The target is an HTH arsR-type domain-containing protein from Kocuria palustris.

Target sequence: MAYMMRVPSQPSAVHEAAQLLGNTLRLAILNLLREGPFSRAYAADRLGVNESNLSRQLSILTEHDLVTAEMMPGRGRPMLYAINEEAVETMLTLVGNYVRGLPLDRD

Starting nanobody, numbered sequentially along the chain: EVQLVESGGGLVQPGGSLRLSCVGSGREVRFPSAGWYRQAPGQEPEFLARIFRNGYTYYADSVKGRFTISRDLAKSTVYLQMDYLKPEDTAVYYCNALDADRGISAWGQGTQVTVSS

Folding the sequences together gives this model.
């Protein structure tokens, strides 16, 4: 993940959220995956990016639990990627609360 | 806790038609986004069609013009009308439903479609 300046008084969770959400391709992936589980190839085609760049960003989202890898039922079960809505909403709420000066775990 | 059941598969001659149904069940079942996928033996799974929350539909090039996705939200049912079927359409067909706002994703068990003379 690209370097982002650390603000000493800012909670670590807010810093991490800013790093994860501060990328246009990652935001586009999260938006697309709200519509359903898709393969890496399909997502790359829909977003108009090469599969290598998409794969890198999917790995980051998966490592941080914003996206999950899902096996399609049946034989030769391929990897499809789906949004982890609970994790994404938690992160968006955390950032929103921080910016508004509210407690970070507020609903 | 959401369950999806596909039906409507079977044996059909080339050029024939089939209508698949995918019925959702469970507490307060809603599927603003749903789609159809298929997998033939020894092949990678293939996306076919999806209907989105706002009613927009999207089709894979391989089936565009021959397949039509639709839904009846009151019955928690998604349909796939398949026309002009070809032997290469032979596969197990799966439905997927997603309600991203509720964090719900589910797959059906699959229904076999066989296109053969």
């Amino acid at each position: 993940m690209a370097y982002m300046m650390r603000v000493p008084s800012q909670p670590s969770a807010v810093h991490e959220a800013a790093q994860l959400l501060g990328n246009t391709l990652r935001l586009a992936i999260l938006n697309l995956l709200r519509e359903g589980p898709f393969s890496r190839a399909y997502a790359a085609d829909r977003l108009g990016v090469n599969e290598s760049n998409l794969s890198r960003q999917l790995s980051i989202l998966t490592e941080h639990d914003l996206v999950t890898a899902e096996m399609m039922p049946g034989r030769g079960r391929p990897m499809l990627y789906a949004i982890n809505e609970e994790a994404v909403e938690t992160m968006l709420t955390l950032v929103g609360n921080y910016v508004r000066g509210l407690p970070l775990d507020r609903d | 806790e959401v369950q999806l059941v596909e039906s409507g598969g079977g044996l059909v001659q080339p050029g024939g038609s089939l209508r698949l149904s995918c019925v959702g069940s469970g507490r307060e079942v809603r599927f603003p986004s749903a789609g159809w996928y298929r997998q033939a033996p020894g092949q990678e799974p293939e996306f076919l069609a999806r209907i989105f929350r706002n009613g927009y539909t999207y089709y894979a090039d391989s089936v565009k013009g021959r397949f039509t996705i639709s839904r009846d939200l009151a019955k928690s049912t998604v349909y796939l009308q398949m026309d002009y079927l070809k032997p290469e359409d032979t596969a197990v067909y799966y439905c997927n439903a997603l309600d991203a706002d509720r964090g719900i994703s589910a797959w059906g068990q699959g229904t076999q479609v066989t296109v053969s003379s």

All structures and mutation effects described here come from computation, and none has been measured in the lab.

## Candidate 1: aspartate at 50

With aspartate in place of Arg50, in the binder's CDR2 loop, the design ranks worse than the starting sequence. A long, positive side chain becomes a short, negative one, but neither version can be placed reliably on the target, so contacts cannot explain the difference. The starting design remains the parent sequence, the best so far and the base for the next mutation.

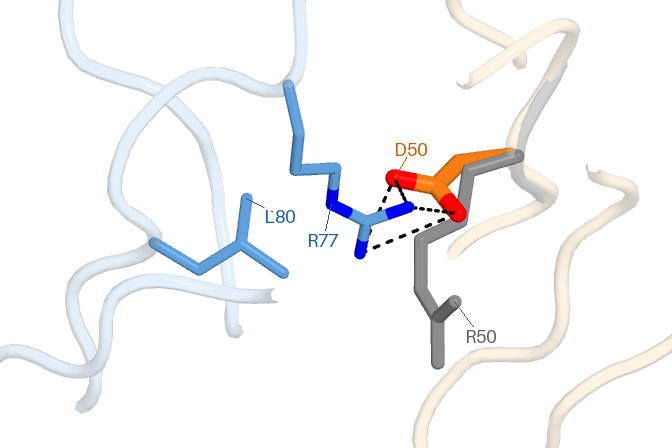
Aspartate (orange) in place of Arg50 (gray) near target Arg77 and Leu80 (blue), with the old binder overlaid on the new pose. In every panel, a dashed line is a polar contact in that particular model; only those that persist from model to model count as bonds in the text.

## Candidate 2: asparagine at 58

Asparagine in place of Tyr58, also in CDR2, has a positive predicted effect and joins the parent sequence. The binder now settles into a defined position, with Asn58 hydrogen bonding to the target's Glu35. An amide is a natural partner for a carboxylate, though the gain may owe more to removing a bulky ring that fits poorly here.

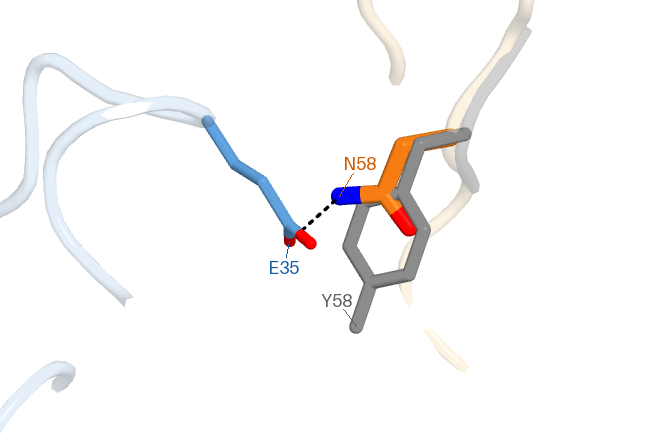
Asparagine in place of Tyr58 beside target Glu35, with the old binder overlaid on the new pose.

## Candidate 3: arginine at 101

This candidate puts arginine in place of Asp101 in CDR3, and predicted affinity increases sharply. The aspartate holds a negative charge close to the target's Glu85, which is also negative. Arginine instead lies against target Glu86 and forms a salt bridge with it, while its backbone hydrogen bonds to the backbones of Glu85 and Glu86. Turning repulsion into attraction probably explains the gain, and the mutation is kept.

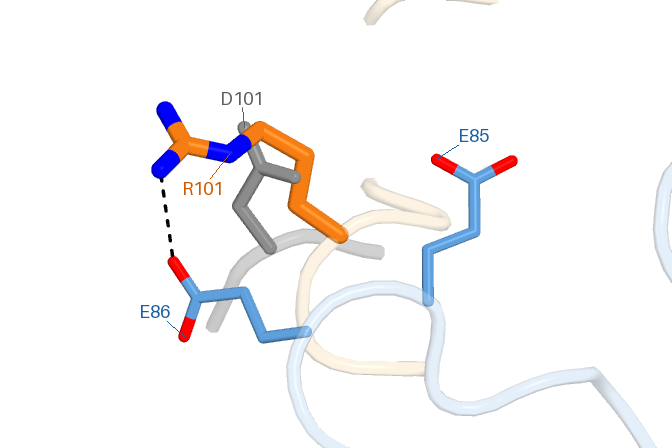
Arginine in place of Asp101, with target Glu85 and Glu86.

## Candidate 4: serine at 102

One position further along CDR3, serine in place of Arg102 ranks worse and is dropped. The arginine only grazes the target's Thr68, Asn84 and Glu86. Serine loses the light contact with Glu86, while the binder's Leu98 gains one with target Ala82. Positive charge near this acidic stretch may help even without a salt bridge.

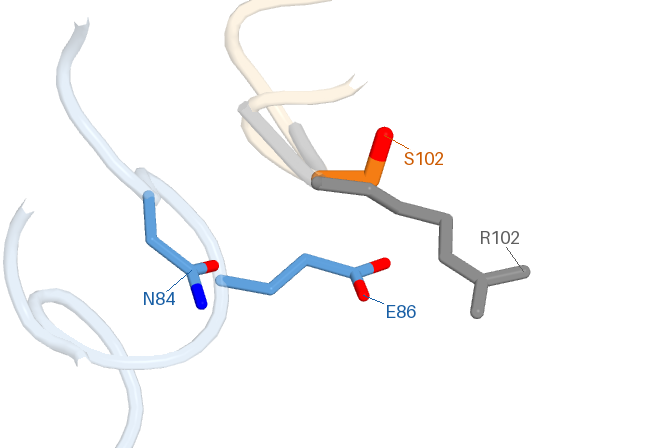
Serine in place of Arg102, near target Asn84 and Glu86.

## Candidate 5: leucine at 50

Leucine in place of Arg50 in CDR2 has a strongly negative predicted effect. In the parent sequence, the arginine hydrogen bonds to the target's backbone at Glu35 and Gly36. Leucine's hydrocarbon side chain cannot do that, and the binder no longer has a reliable placement. This suggests that Arg50 is an anchor, and it stays.

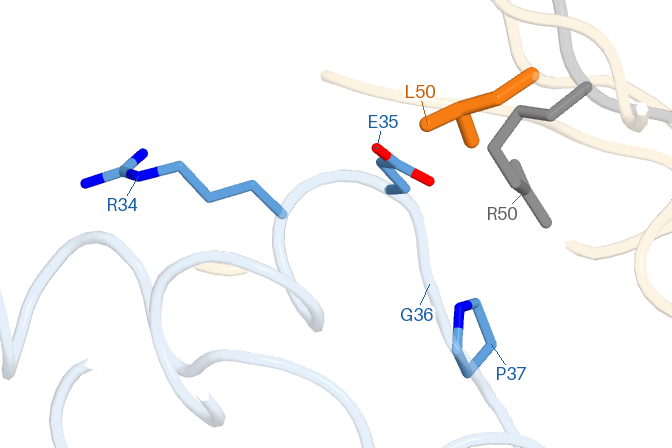
Leucine in place of Arg50, with target Arg34, Glu35, Gly36 and Pro37.

## Candidate 6: proline at 100

With proline in place of Ala100 in CDR3, predicted affinity is essentially unchanged. Both residues rest against the target's Glu85 and share a backbone-to-backbone hydrogen bond with it. The loop seems to accept proline's rigid ring without profiting from it, and the parent sequence keeps alanine.

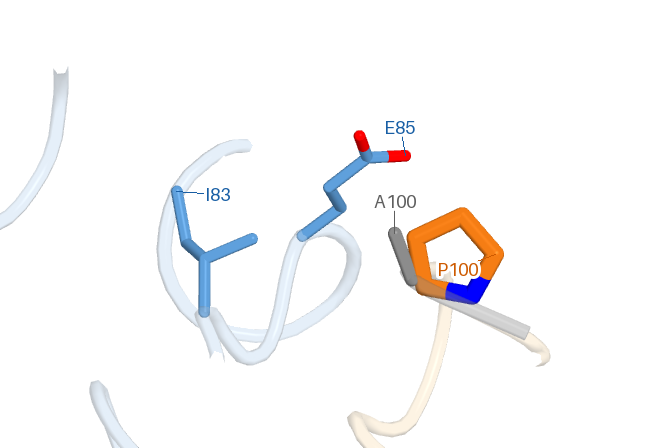
Proline in place of Ala100, beside target Ile83 and Glu85.

## Candidate 7: serine at 52

Serine in place of Phe52 in CDR2 ranks about the same as the parent sequence and is not adopted. The phenyl ring leans on the target's Glu35, whereas serine makes no lasting contact. The binder's Arg50 now packs against Glu35, which may make up for the missing ring.

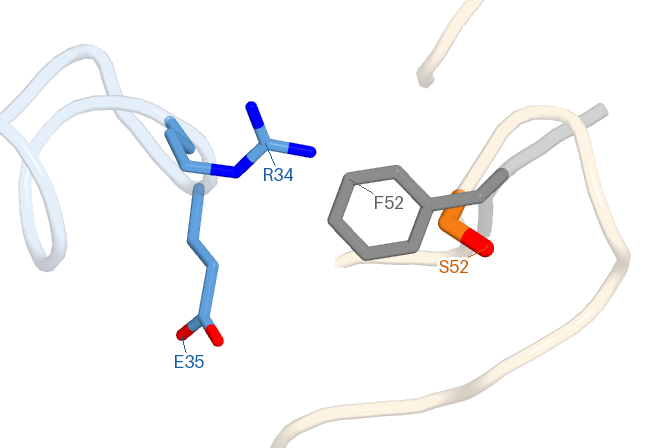
Serine in place of Phe52, near target Arg34 and Glu35.

## Candidate 8: tryptophan at 98

With tryptophan in place of Leu98 in CDR3, predicted affinity increases, and this candidate becomes the parent sequence. Leucine sits against the target's Pro37 alone. The much broader indole ring covers target Arg34, Glu35, Gly36 and Pro37 and reaches across to Ala82 and Ile83 on a nearby strand.

Other binder residues adjust. Arg50 loses its hydrogen bond to the target's Glu35 backbone, Asn96 comes away from target Pro37, and Arg101 trades its backbone bond with target Glu85 for packing against it. The wider footprint at position 98 appears to outweigh these losses.

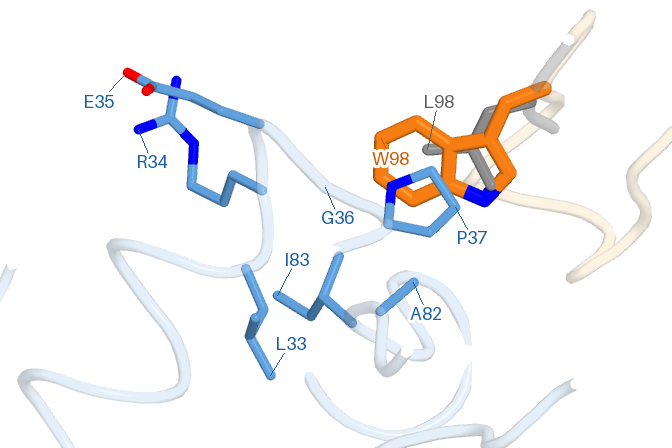
Tryptophan in place of Leu98, with target Leu33 through Pro37, Ala82 and Ile83.

## Candidate 9: proline at 100, with Trp98

On the updated parent sequence, proline in place of Ala100 has a neutral predicted effect. It preserves both the backbone hydrogen bond and the packing with the target's Glu85, although the binder's Arg101 stops leaning on that glutamate. Stiffening this part of CDR3 again brings no evident benefit, so alanine stays.

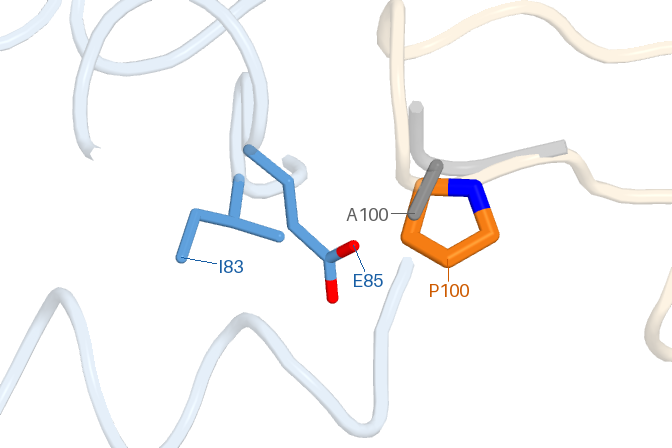
Proline in place of Ala100, with target Ile83 and Glu85.

## Candidate 10: glutamate at 50

Glutamate in place of Arg50 ranks far worse and is discarded. The binder's arginine hydrogen bonds to the backbone of target Gly36, and the mutant has no dependable binding position. Glutamate cannot donate a hydrogen bond to a backbone carbonyl, and its charge may also be repelled by the target's Glu35.

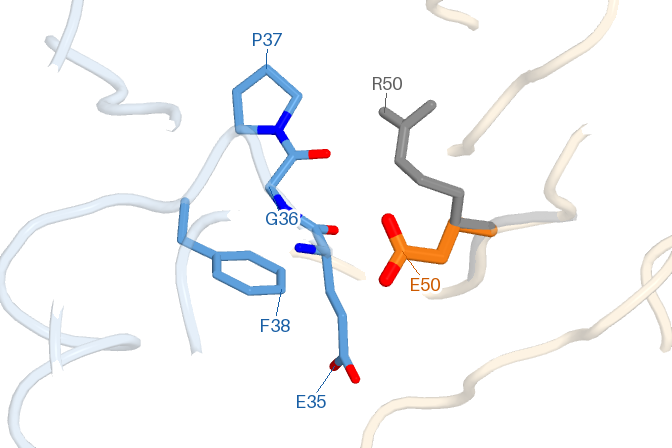
Glutamate in place of Arg50, overlaid on the earlier design's pose near target Glu35 through Phe38.

## Candidate 11: serine at 58

Putting serine in place of Asn58 in CDR2 decreases predicted affinity, so asparagine is retained. Both side chains hydrogen bond to the target's Glu35, which means the contacts do not explain the drop. Keeping that bond is evidently not enough to match the parent sequence.

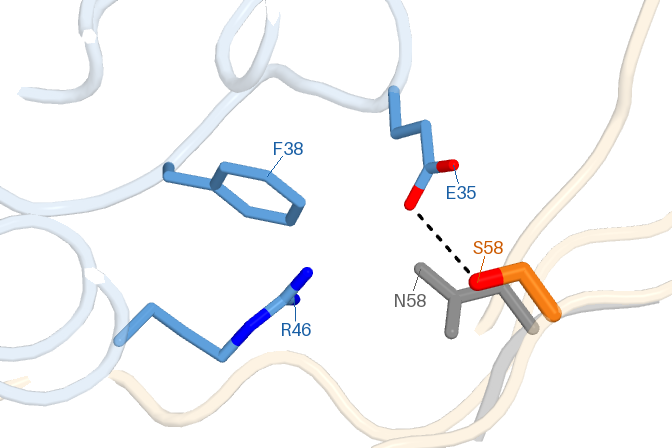
Serine in place of Asn58, with target Glu35, Phe38 and Arg46.

## Candidate 12: threonine at 58

Threonine in place of Asn58 leaves the ranking about where it is, and the parent sequence is unchanged. Threonine merely brushes the target's Glu35, without asparagine's hydrogen bond. Since serine keeps the bond and ranks worse, while threonine loses it at no clear cost, the bond is unlikely to be what decides this position.

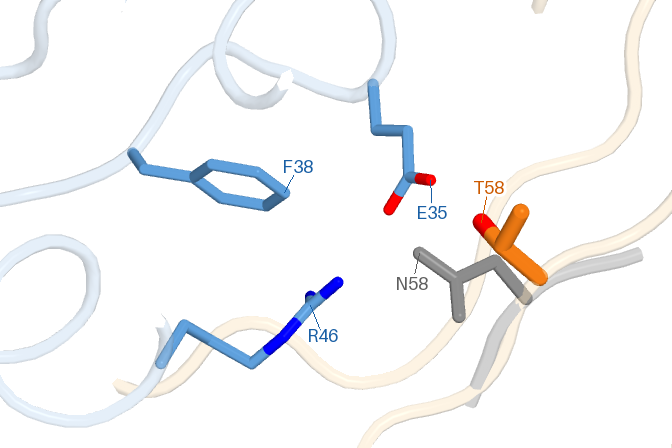
Threonine in place of Asn58, near target Glu35, Phe38 and Arg46.

## Candidate 13: threonine at 105

For threonine in place of Ser105 in CDR3, the predicted effect is strongly negative. Serine hydrogen bonds to the target's Glu70, and with threonine the whole binder's placement becomes uncertain. Both residues carry a hydroxyl, so the extra methyl group may crowd the site or turn the hydroxyl away, though no reliable structure confirms this. Serine stays.

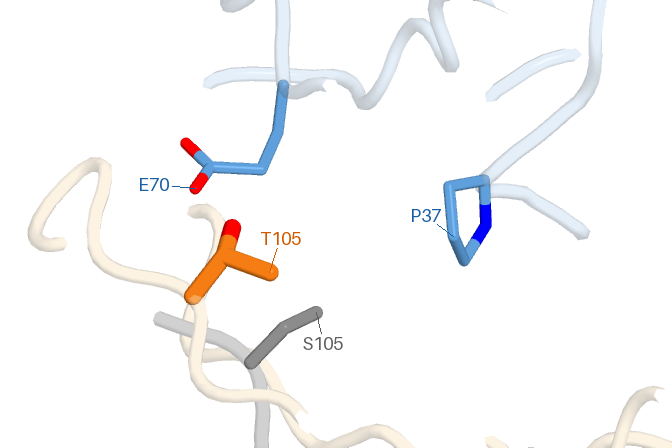
Threonine in place of Ser105, with target Pro37 and Glu70.

## Candidate 14: lysine at 50

With lysine in place of Arg50, predicted affinity decreases steeply, and the mutation is rejected. Where the binder's arginine bonds to the backbone of target Gly36, lysine yields no trustworthy complex, despite having the same charge. Taken with aspartate, leucine and glutamate, this points to a need for arginine's reach and its flat guanidinium group, a versatile hydrogen bond donor.

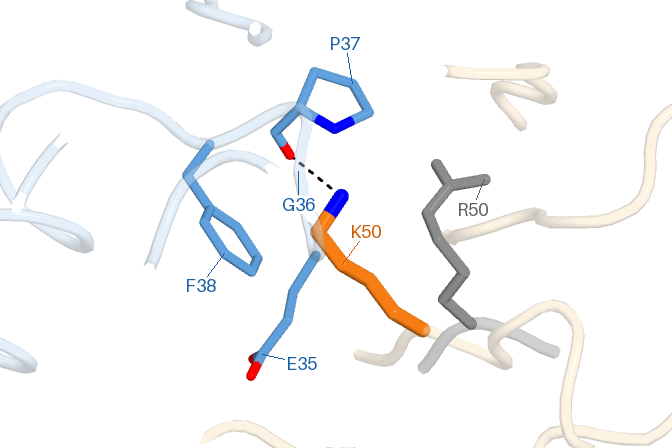
Lysine in place of Arg50, with target Glu35, Gly36, Pro37 and Phe38.

## Candidate 15: valine at 100

Valine in place of Ala100 makes little difference to predicted affinity and is not carried forward. The backbone hydrogen bond with target Glu85 survives, but the packing against it is lost, as is the bond from the binder's Arg50 to target Gly36. Alanine, proline and valine all rank alike, suggesting that position 100 works mainly through its backbone. Arg50's value, meanwhile, probably goes beyond that particular bond.

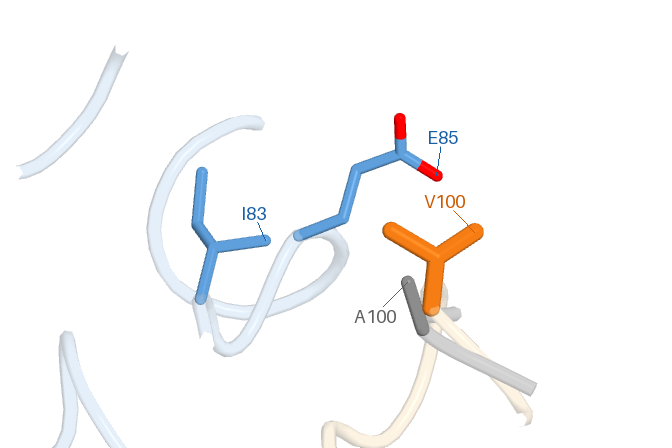
Valine in place of Ala100, beside target Ile83 and Glu85.

## Candidate 16: tyrosine at 98

Tyrosine in place of Trp98 ranks roughly level with the parent sequence, which keeps tryptophan. Tyrosine still covers the target's Glu35, Gly36, Pro37 and Ala82. It gives up packing on target Arg34 and Ile83, but hydrogen bonds to the backbone of Leu33 and Ile83.

Elsewhere in the binder, Arg50 gains contacts with target Glu35, Arg101 exchanges packing on target Glu85 for a backbone bond with Glu86, and Trp107 loses its bond to target Glu70. The changes seem to balance, with either aromatic ring able to span the patch.

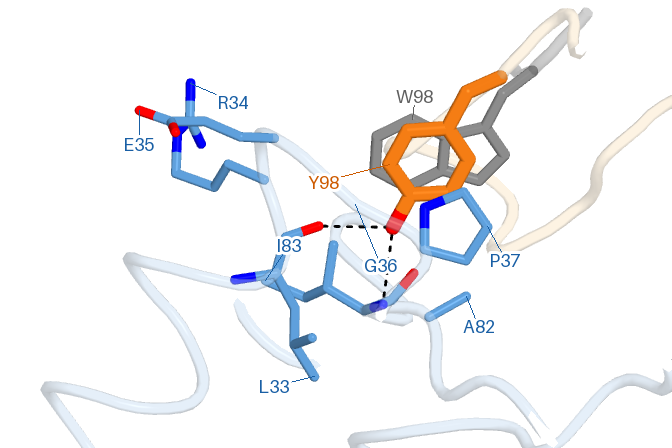
Tyrosine in place of Trp98, with target Leu33 through Pro37, Ala82 and Ile83.

## Candidate 17: glutamine at 98

The predicted effect of glutamine in place of Trp98 is negative, so tryptophan remains. Close packing gives way to glancing contacts with the target's Gly36, Pro37, Glu70 and Ala82. Polar glutamine and nonpolar leucine both fall short of tryptophan while tyrosine matches it, so a broad, flat ring is the likely advantage.

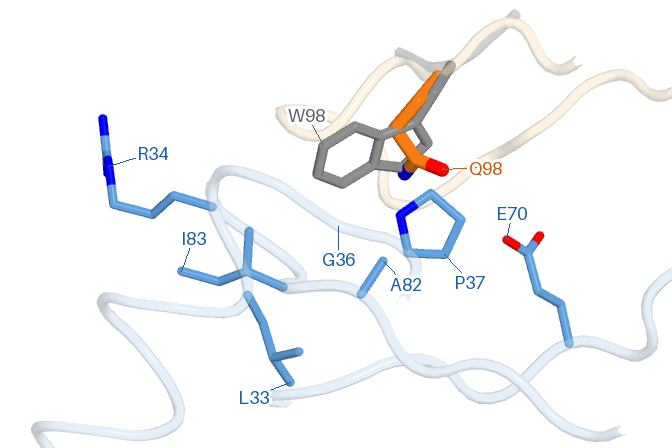
Glutamine in place of Trp98, among target residues including Gly36, Pro37, Glu70 and Ala82.

## Candidate 18: tyrosine at 58

Tyrosine in place of Asn58 restores the starting residue, and the candidate ranks far worse. The parent's arrangement, with Asn58 bonded to target Glu35, gives way to an uncertain placement even with the improved CDR3. The smaller serine and threonine both preserve a defined complex, which suggests that tyrosine is too bulky here. Asparagine is kept.

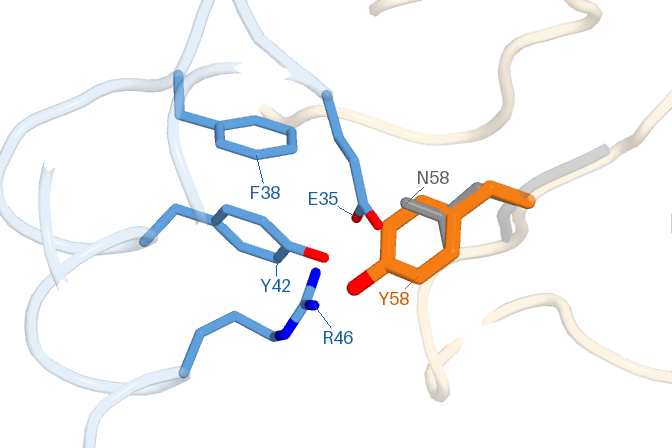
Tyrosine in place of Asn58, overlaid on the earlier design's pose near target Glu35, Phe38, Tyr42 and Arg46.

## Candidate 19: serine at 52, with Trp98

In the parent sequence carrying Trp98, serine in place of Phe52 ranks worse and is set aside. The phenylalanine only skims the target's Arg34 and Glu35, and serine holds no steady contact. Further away, the binder's Arg101 and Gly103 gain hydrogen bonds through their backbones to target Glu86 and Thr68, respectively. Arg101 also stops packing on target Glu85, and the binder's Trp107 loses its bond to target Glu70.

Phe52 may therefore help position the binder indirectly. The same mutation is neutral alongside Leu98, a reminder that a result need not transfer from one parent sequence to another.

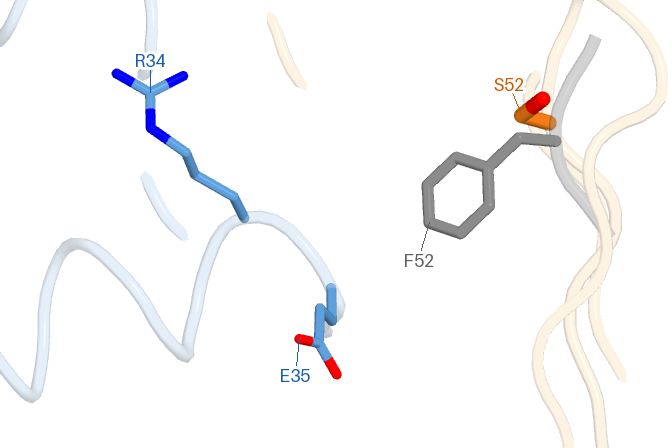
Serine in place of Phe52, with target Arg34 and Glu35.

## The resulting design

The best design overall is candidate 8, with asparagine in place of Tyr58, tryptophan in place of Leu98 and arginine in place of Asp101. It ranks far better than the start, and its interface is predicted with moderate confidence.

Final sequence: EVQLVESGGGLVQPGGSLRLSCVGSGREVRFPSAGWYRQAPGQEPEFLARIFRNGYTNYADSVKGRFTISRDLAKSTVYLQMDYLKPEDTAVYYCNAWDARRGISAWGQGTQVTVSS

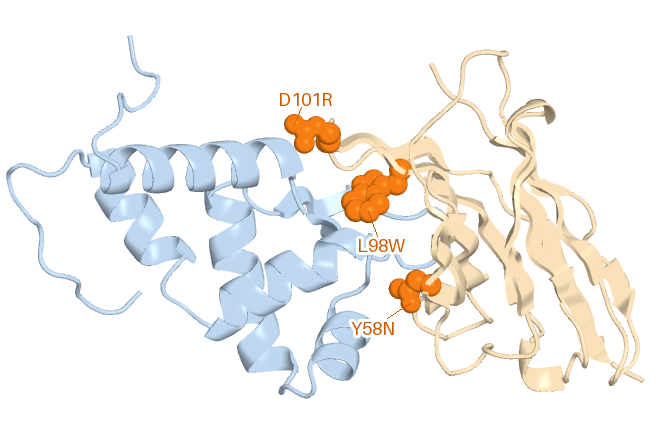
The final complex, with the target in pale blue, the binder in pale orange and the mutated side chains Asn58, Trp98 and Arg101 as orange spheres.

## What this target wants from a binder

The predictions favor a positively charged CDR3 facing the target's acidic Glu85, Glu86 and Glu89. In the final model, the binder's Arg101 rests on Glu85 and makes its salt bridge with Glu89, and arginine also does better than serine at position 102. At binder position 98, they favor tryptophan or tyrosine, a broad ring that spans the target's Gly36 and Pro37 loop and the strand at Ala82. Position 100 bonds through its backbone and accepts alanine, proline or valine.

In CDR2, the preferred residues are arginine at 50, directed at the target's backbone around Gly36, and asparagine or threonine at 58, with Phe52 worth keeping alongside Trp98. The target's Glu70 takes hydrogen bonds from the binder's Ser105 and Trp107.

The framework also carries part of the modelled interface, although no candidate tests it. The binder's Tyr37, Pro45, Tyr94 and Trp107 gather around target Met72, Phe47 lies against target Phe38 and Tyr42, and Tyr37 and Gln39 bond to the target's backbone at Pro37 and Arg75, respectively.

The predictions disfavor aspartate at binder position 101, leucine or glutamine at 98, and tyrosine or, less severely, serine at 58. They also disfavor every replacement tried for Arg50. Even similar chemistry is no guarantee against this target: lysine at 50 and threonine at 105 both look conservative, yet each sharply decreases predicted affinity.